# Designing a minibinder against an Acinetobacter PadR protein

The target is the transcription regulator PadR N-terminal domain-containing protein from Acinetobacter.

Target sequence: MKQIASPIFQSFLVLLSHNQIDGWTTNKIWNNLNLSKDERQRINQQQLYRILRKLVQQGYLIKNIHLDNRRLSTFVETKSMDSFKKQFENHIVTHDSEKLELKTKELKEKQKIYENQIKASEQALEDFPELKSEILRKRKDLQKDV

Starting binder sequence: SEEEREDNIIVVYFFAKPLPPKDRERLLSAVDRGDFSEAISIAERLKNAVPEDHPLAGILSSIIELLRELRQ

Co-folded model of the target and the binder:
Amino acid sequence: MKQIASPIFQSFLVLLSHNQIDGWTTNKIWNNLNLSKDERQRINQQQLYRILRKLVQQGYLIKNIHLDNRRLSTFVETKSMDSFKKQFENHIVTHDSEKLELKTKELKEKQKIYENQIKASEQALEDFPELKSEILRKRKDLQKDV
Amino acid sequence: SEEEREDNIIVVYFFAKPLPPKDRERLLSAVDRGDFSEAISIAERLKNAVPEDHPLAGILSSIIELLRELRQ
Repeated sequence: MKQIASPIFQSFLVLLSHNQIDGWTTNKIWNNLNLSKDERQRINQQQLYRILRKLVQQGYLIKNIHLDNRRLSTFVETKSMDSFKKQFENHIVTHDSEKLELKTKELKEKQKIYENQIKASEQALEDFPELKSEILRKRKDLQKDV
Repeated sequence: SEEEREDNIIVVYFFAKPLPPKDRERLLSAVDRGDFSEAISIAERLKNAVPEDHPLAGILSSIIELLRELRQ
């Protein structure tokens, strides 16, 4: 499955979760995105402008147009944006907890498999003492792959 | 235009973030394949499954509108 992961998505969602952007210009939003130098060179600021325009069209932002200089136009978050941010914040917390739980379970399963392999090598040493060097070499190879 | 279609897809991804993970994955998989009719069907079924005053209902309405523009 191909994931289209735009850095602007992730950075903008994080920015919204930590800020209210009332009174911010597009340039202020752009400069506050947590983007690397590489990402800033690859990402067109025009894309941010178009995303903000769609959010205005969908009723999540209001744009206060500056009559003399459109670059000074500012945004205000709406009630719909507040509702969206509450759903996103709740989802992020749940998702992070689930991700940590899955990773912890995964690590515990790997540990259990490793312990069983060590126990099996100990049993093999008791059952086949004449193969000691072969068995110990296999156990060393398993420990190296950890 | 191609730029407008890309923008709509980006905004669909943005609005899909708070959806339940399995439903989000199904919806975005259809979007990635360009099957906007399937994506609309998924979003409509999700919207019908929640109360009209649920915060997700408005989010899903926005997704459906953007997907209808993409289908045109």

Every structure and binding outcome here comes from prediction, not measurement.

## Mutant 1

Problem: What does phenylalanine in place of Gly58 do in the binder's fourth helix?

Solution: Predicted binding is about the same, so the starting binder remains the parent sequence. Glycine only grazes the target's Tyr60, while the ring rests against Tyr60 and Ser80. Gains and losses elsewhere may cancel out, with binder Glu4 losing its salt bridge to target Lys54.

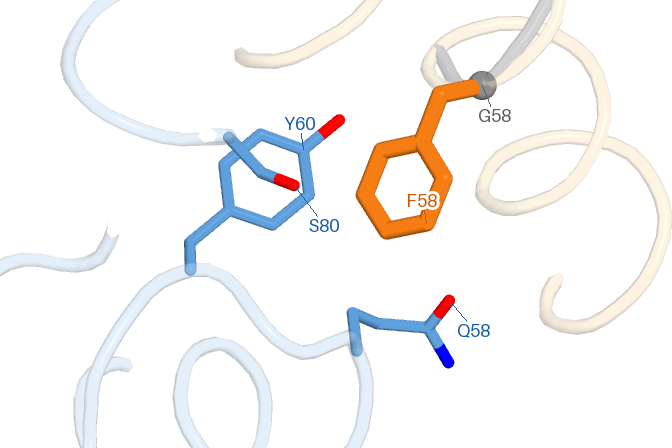
Phenylalanine (orange) in place of Gly58 (gray), with target Gln58, Tyr60 and Ser80 (blue). Only one of the repeated predictions is pictured each time, with dashes for its possible hydrogen bonds; a bond that most other predictions lack is treated as absent in the text.

## Mutant 2

Problem: How does the binder fare with arginine in place of Leu19, in a loop?

Solution: It is predicted to bind worse. Leucine makes only marginal contact with target His91, and the mutant cannot be placed reliably on the target, so the contacts leave the decline unexplained.

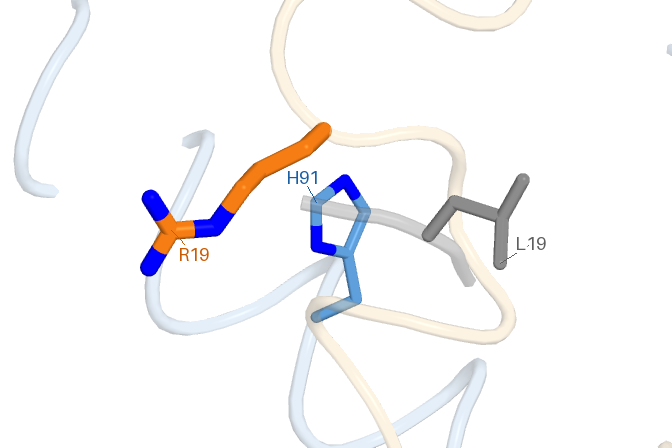
Arginine in place of Leu19, with target His91.

## Mutant 3

Problem: What follows from threonine in place of Ser29, in the binder's second helix?

Solution: The mutation is predicted to be harmless, but brings no gain and is not kept. Neither residue holds a steady contact with the target, which probably explains the tolerance.

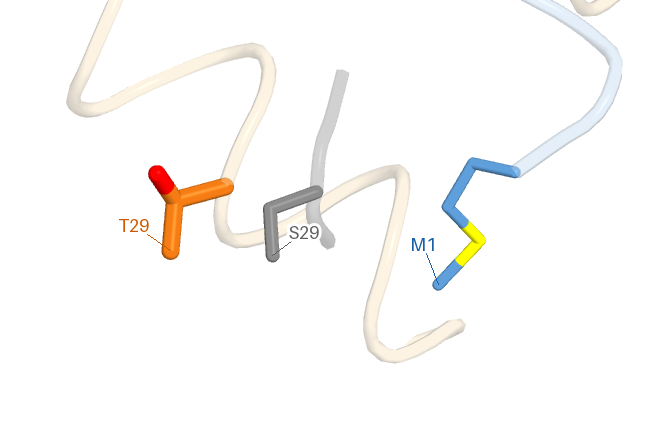
Threonine in place of Ser29, with target Met1.

## Mutant 4

Problem: What happens with phenylalanine in place of Asn8, in the binder's first helix?

Solution: The modelled interaction gets weaker, leaving no dependable bound structure. Asparagine forms a hydrogen bond with target Lys54. A phenyl ring cannot supply that bond, a likely reason for the decline.

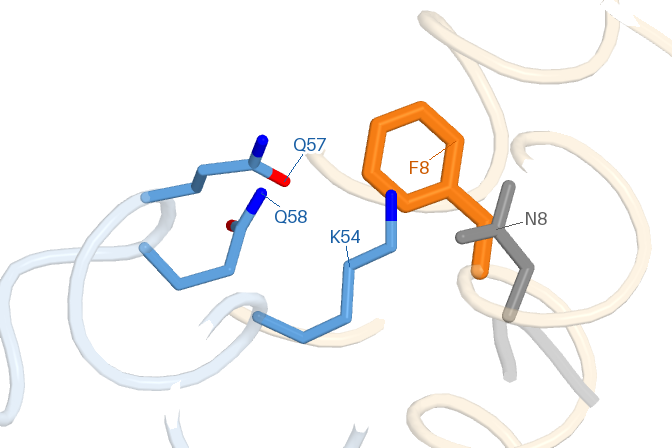
Phenylalanine in place of Asn8, with target Lys54, Gln57 and Gln58.

## Mutant 5

Problem: How does the binder respond to phenylalanine in place of Pro18 and tyrosine in place of Pro21, in its first and second helices?

Solution: Predicted binding is weaker, and the binder's placement becomes uncertain. In the parent sequence, Pro18 lies against target Phe84 and Gln87, and Pro21 against target His91. The larger rings may crowd this surface, but neither can be blamed individually.

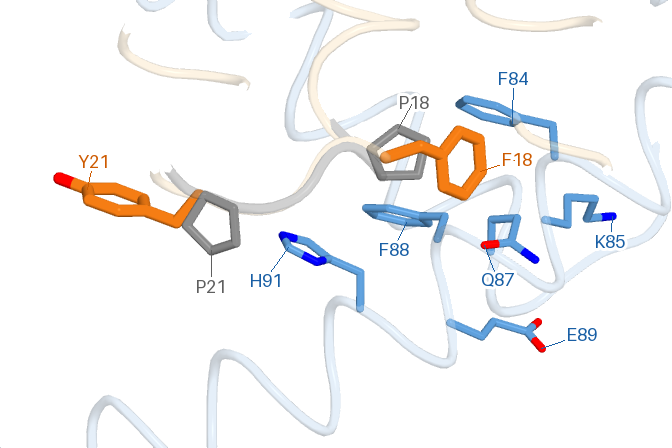
Phenylalanine in place of Pro18 and tyrosine in place of Pro21, with target Phe84, Gln87, Phe88 and His91.

## Mutant 6

Problem: What is the effect of histidine in place of Val11, in the binder's first helix?

Solution: This mutant is predicted to bind worse and has no clear bound arrangement. Valine sits against target Lys54, where a larger, more polar ring may fit poorly.

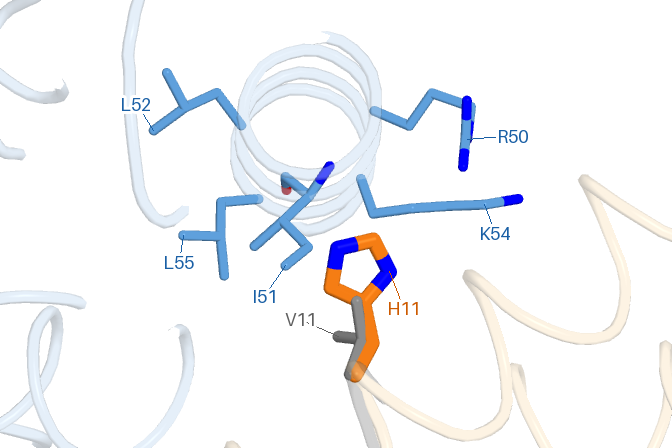
Histidine in place of Val11, with target Arg50, Ile51, Lys54 and Leu55.

## Mutant 7

Problem: What does valine in place of Ile59 do in the binder's fourth helix?

Solution: The modelled interaction holds about steady, and the parent sequence stays. Isoleucine touches target Phe84 and Gln87, while the shorter valine reaches only Phe84. That hydrophobic contact appears sufficient here.

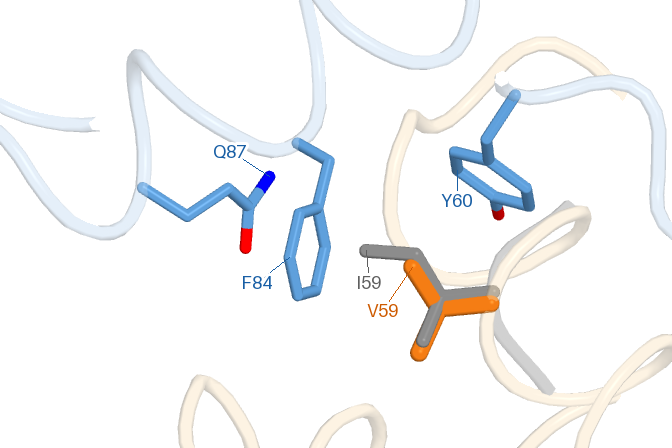
Valine in place of Ile59, with target Tyr60, Phe84 and Gln87.

## Mutant 8

Problem: How does the binder fare with alanine in place of Pro18, at the end of its first helix?

Solution: Predicted binding is stronger, and this mutant becomes the parent sequence. Alanine keeps the contact with target Phe84, gives up Gln87 and gains a backbone hydrogen bond to His91. Binder Pro20 and Leu56 now meet target His91 and Gln87, respectively, although binder Phe14 leaves target Phe9. Removing proline's rigid ring may let the backbone settle more favorably.

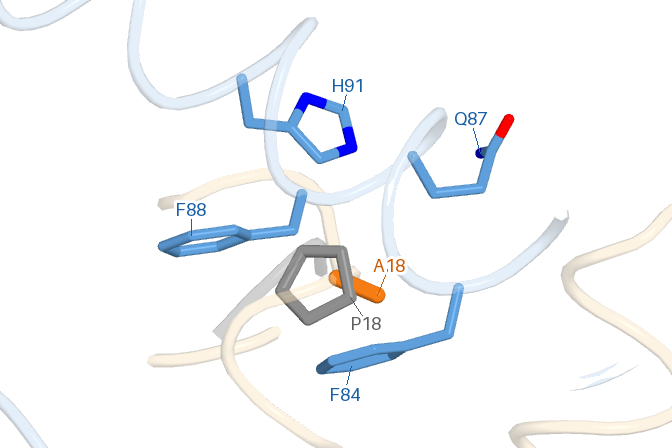
Alanine in place of Pro18, with target Phe84, Gln87, Phe88 and His91.

## Mutant 9

Problem: What follows from histidine in place of Leu66, in the binder's fourth helix?

Solution: The mutation is predicted to be harmful. Leucine leans on target Gln58, and a flat, polar ring may not reproduce that fit, though the mutant's structure is too uncertain to tell.

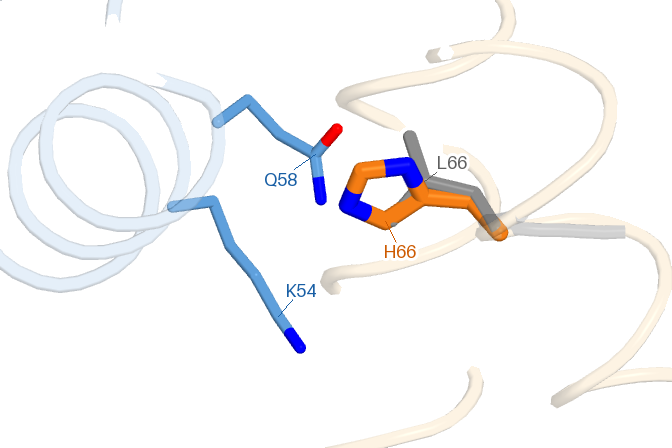
Histidine in place of Leu66, with target Lys54 and Gln58.

## Mutant 10

Problem: What happens with leucine in place of both Ile9 and Tyr13, in the binder's first helix?

Solution: Predicted binding is essentially unchanged, and neither mutation is kept. Position 9 still touches target Ile4, while position 13 loses Ile4 but retains target Phe9, which binder Phe14 also regains. Similar hydrophobic coverage may explain the tie.

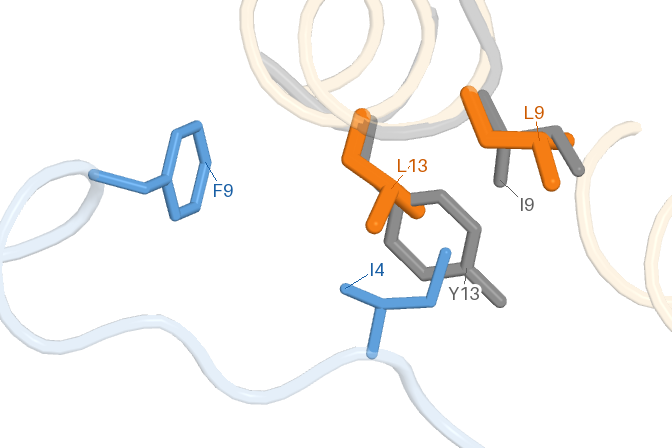
Leucine in place of Ile9 and Tyr13, with target Ile4 and Phe9.

## Mutant 11

Problem: What is the effect of glutamate in place of Lys17, in the binder's first helix?

Solution: The modelled interaction gets stronger, and Glu17 enters the parent sequence. Both side chains lie against target Leu13 and Phe88, so the contacts do not explain the gain. A positive charge may simply be unfavorable here.

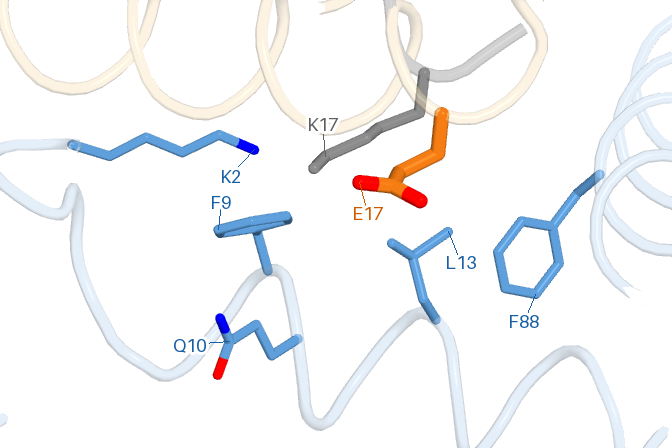
Glutamate in place of Lys17, with target Lys2, Phe9, Leu13 and Phe88.

## Mutant 12

Problem: How does the binder respond to arginine in place of both Glu3, in its first helix, and His54, in a loop?

Solution: It is predicted to bind about as well, and the parent sequence stands. Position 3 still touches target Arg50, but its salt bridge gives way to neighboring like charges. Position 54 loses a glancing contact with target Gln87. The salt bridge may contribute little, although the paired mutations could mask each other.

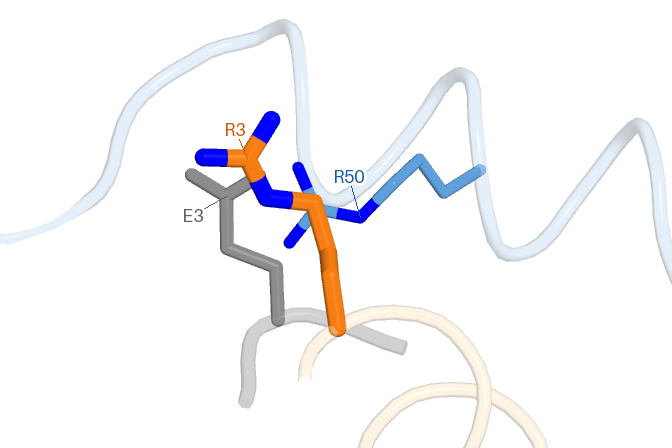
Arginine in place of Glu3, with target Arg50.

## Mutant 13

Problem: What does tyrosine in place of Glu17 do in the binder's first helix?

Solution: The mutation is predicted to be helpful and is carried forward. Tyrosine keeps the contacts with target Leu13 and Phe88 and adds Phe9, while binder Pro55 leaves target Ser83. An aromatic ring probably suits this hydrophobic patch better than either lysine or glutamate.

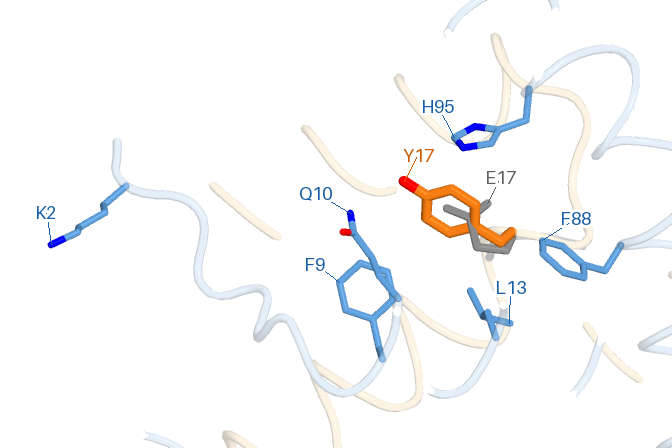
Tyrosine in place of Glu17, with target Phe9, Leu13, Phe88 and His95.

## Mutant 14

Problem: What follows from leucine in place of Ala18, at the end of the binder's first helix?

Solution: Predicted binding is far weaker. Leucine touches target Phe84, Phe88 and His91, but the backbone hydrogen bond to His91 disappears. Binder Glu3, Glu6 and Phe14 also lose contacts with target Arg50, Gln47 and Leu16, respectively. Bulk here may shift the whole helix, consistent with alanine outperforming proline and with the decline in the mutant containing Phe18.

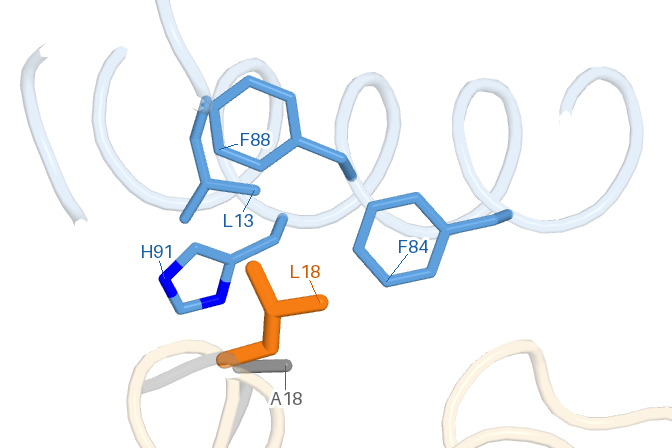
Leucine in place of Ala18, with target Leu13, Phe84, Phe88 and His91.

## Mutant 15

Problem: How does the binder fare with arginine in place of Phe14, in its first helix?

Solution: The modelled interaction gets much weaker, and no trustworthy complex emerges. Phenylalanine nestles among target Phe12, Leu13, Leu16, Leu55 and Phe84. Burying a charge in that oily pocket is probably very costly.

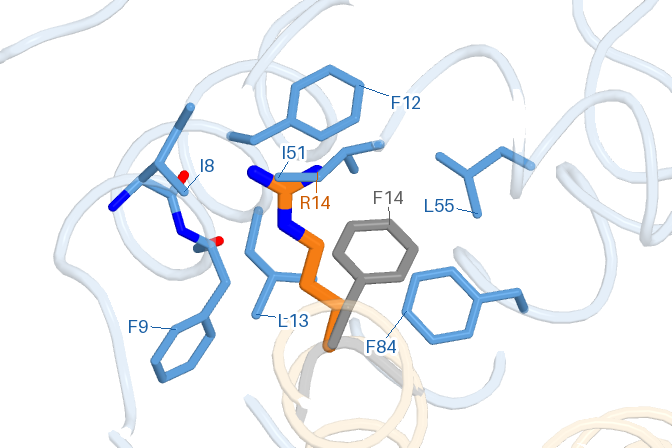
Arginine in place of Phe14, with target Phe12, Leu13, Leu55 and Phe84.

## Mutant 16

Problem: What happens with leucine in place of Phe15 and asparagine in place of Glu65, in the binder's first and fourth helices?

Solution: The mutant is predicted to bind better, and both mutations are kept. Leucine retains target Tyr60 and Phe84 but releases Leu55 and Gln58, while position 65 only brushes Gln58 before and after. Binder Ser62 now rests against target Gln58 and Tyr60 and gains a hydrogen bond to Tyr60. The smaller leucine may let the fourth helix approach, but neither mutation is tested alone.

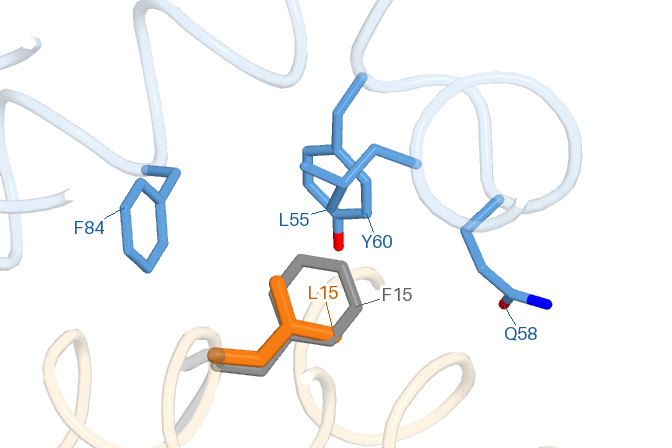
Leucine in place of Phe15, with target Leu55, Gln58, Tyr60 and Phe84.

## What does this target want from a binder?

The best design is mutant 16, which carries Leu15, Tyr17, Ala18 and Asn65. Its interface is confidently modelled, and it is predicted to bind far better than the start.

Final binder sequence: SEEEREDNIIVVYFLAYALPPKDRERLLSAVDRGDFSEAISIAERLKNAVPEDHPLAGILSSIINLLRELRQ

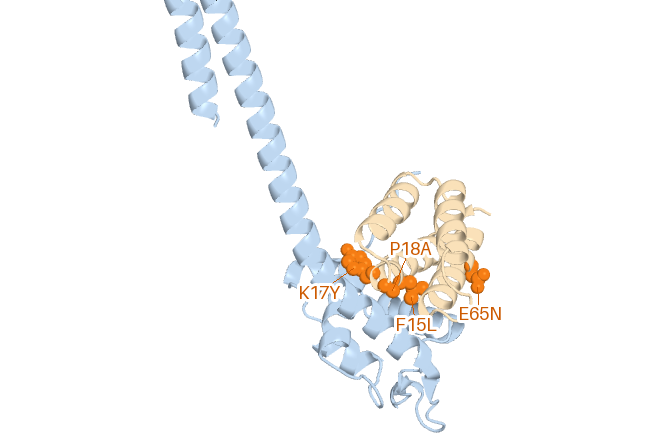
The final complex, with the target pale blue, the binder pale orange and side chains that differ from the start as orange spheres.

The predictions favor a hydrophobic face on the binder's first helix: compact Val11, Phe14 in the target's nonpolar pocket, and aromatic Tyr17 against target Phe9, Leu13 and Phe88. A small alanine suits position 18, where the backbone bonds to target His91. Leu15 is favored in combination with Asn65.

Polar contacts flank this face, with binder Asp7 pairing with target Arg50, and binder Glu4 and Asn8 with target Lys54. From the fourth helix, Ile59, Ser62 and Leu66 together cover target Gln58, Tyr60 and Phe84.

The predictions tolerate conservative swaps at binder positions 29 and 59. They disfavor arginine at 14 or 19, bulk at 18, lysine at 17, phenylalanine at 8 and histidine at 11 or 66.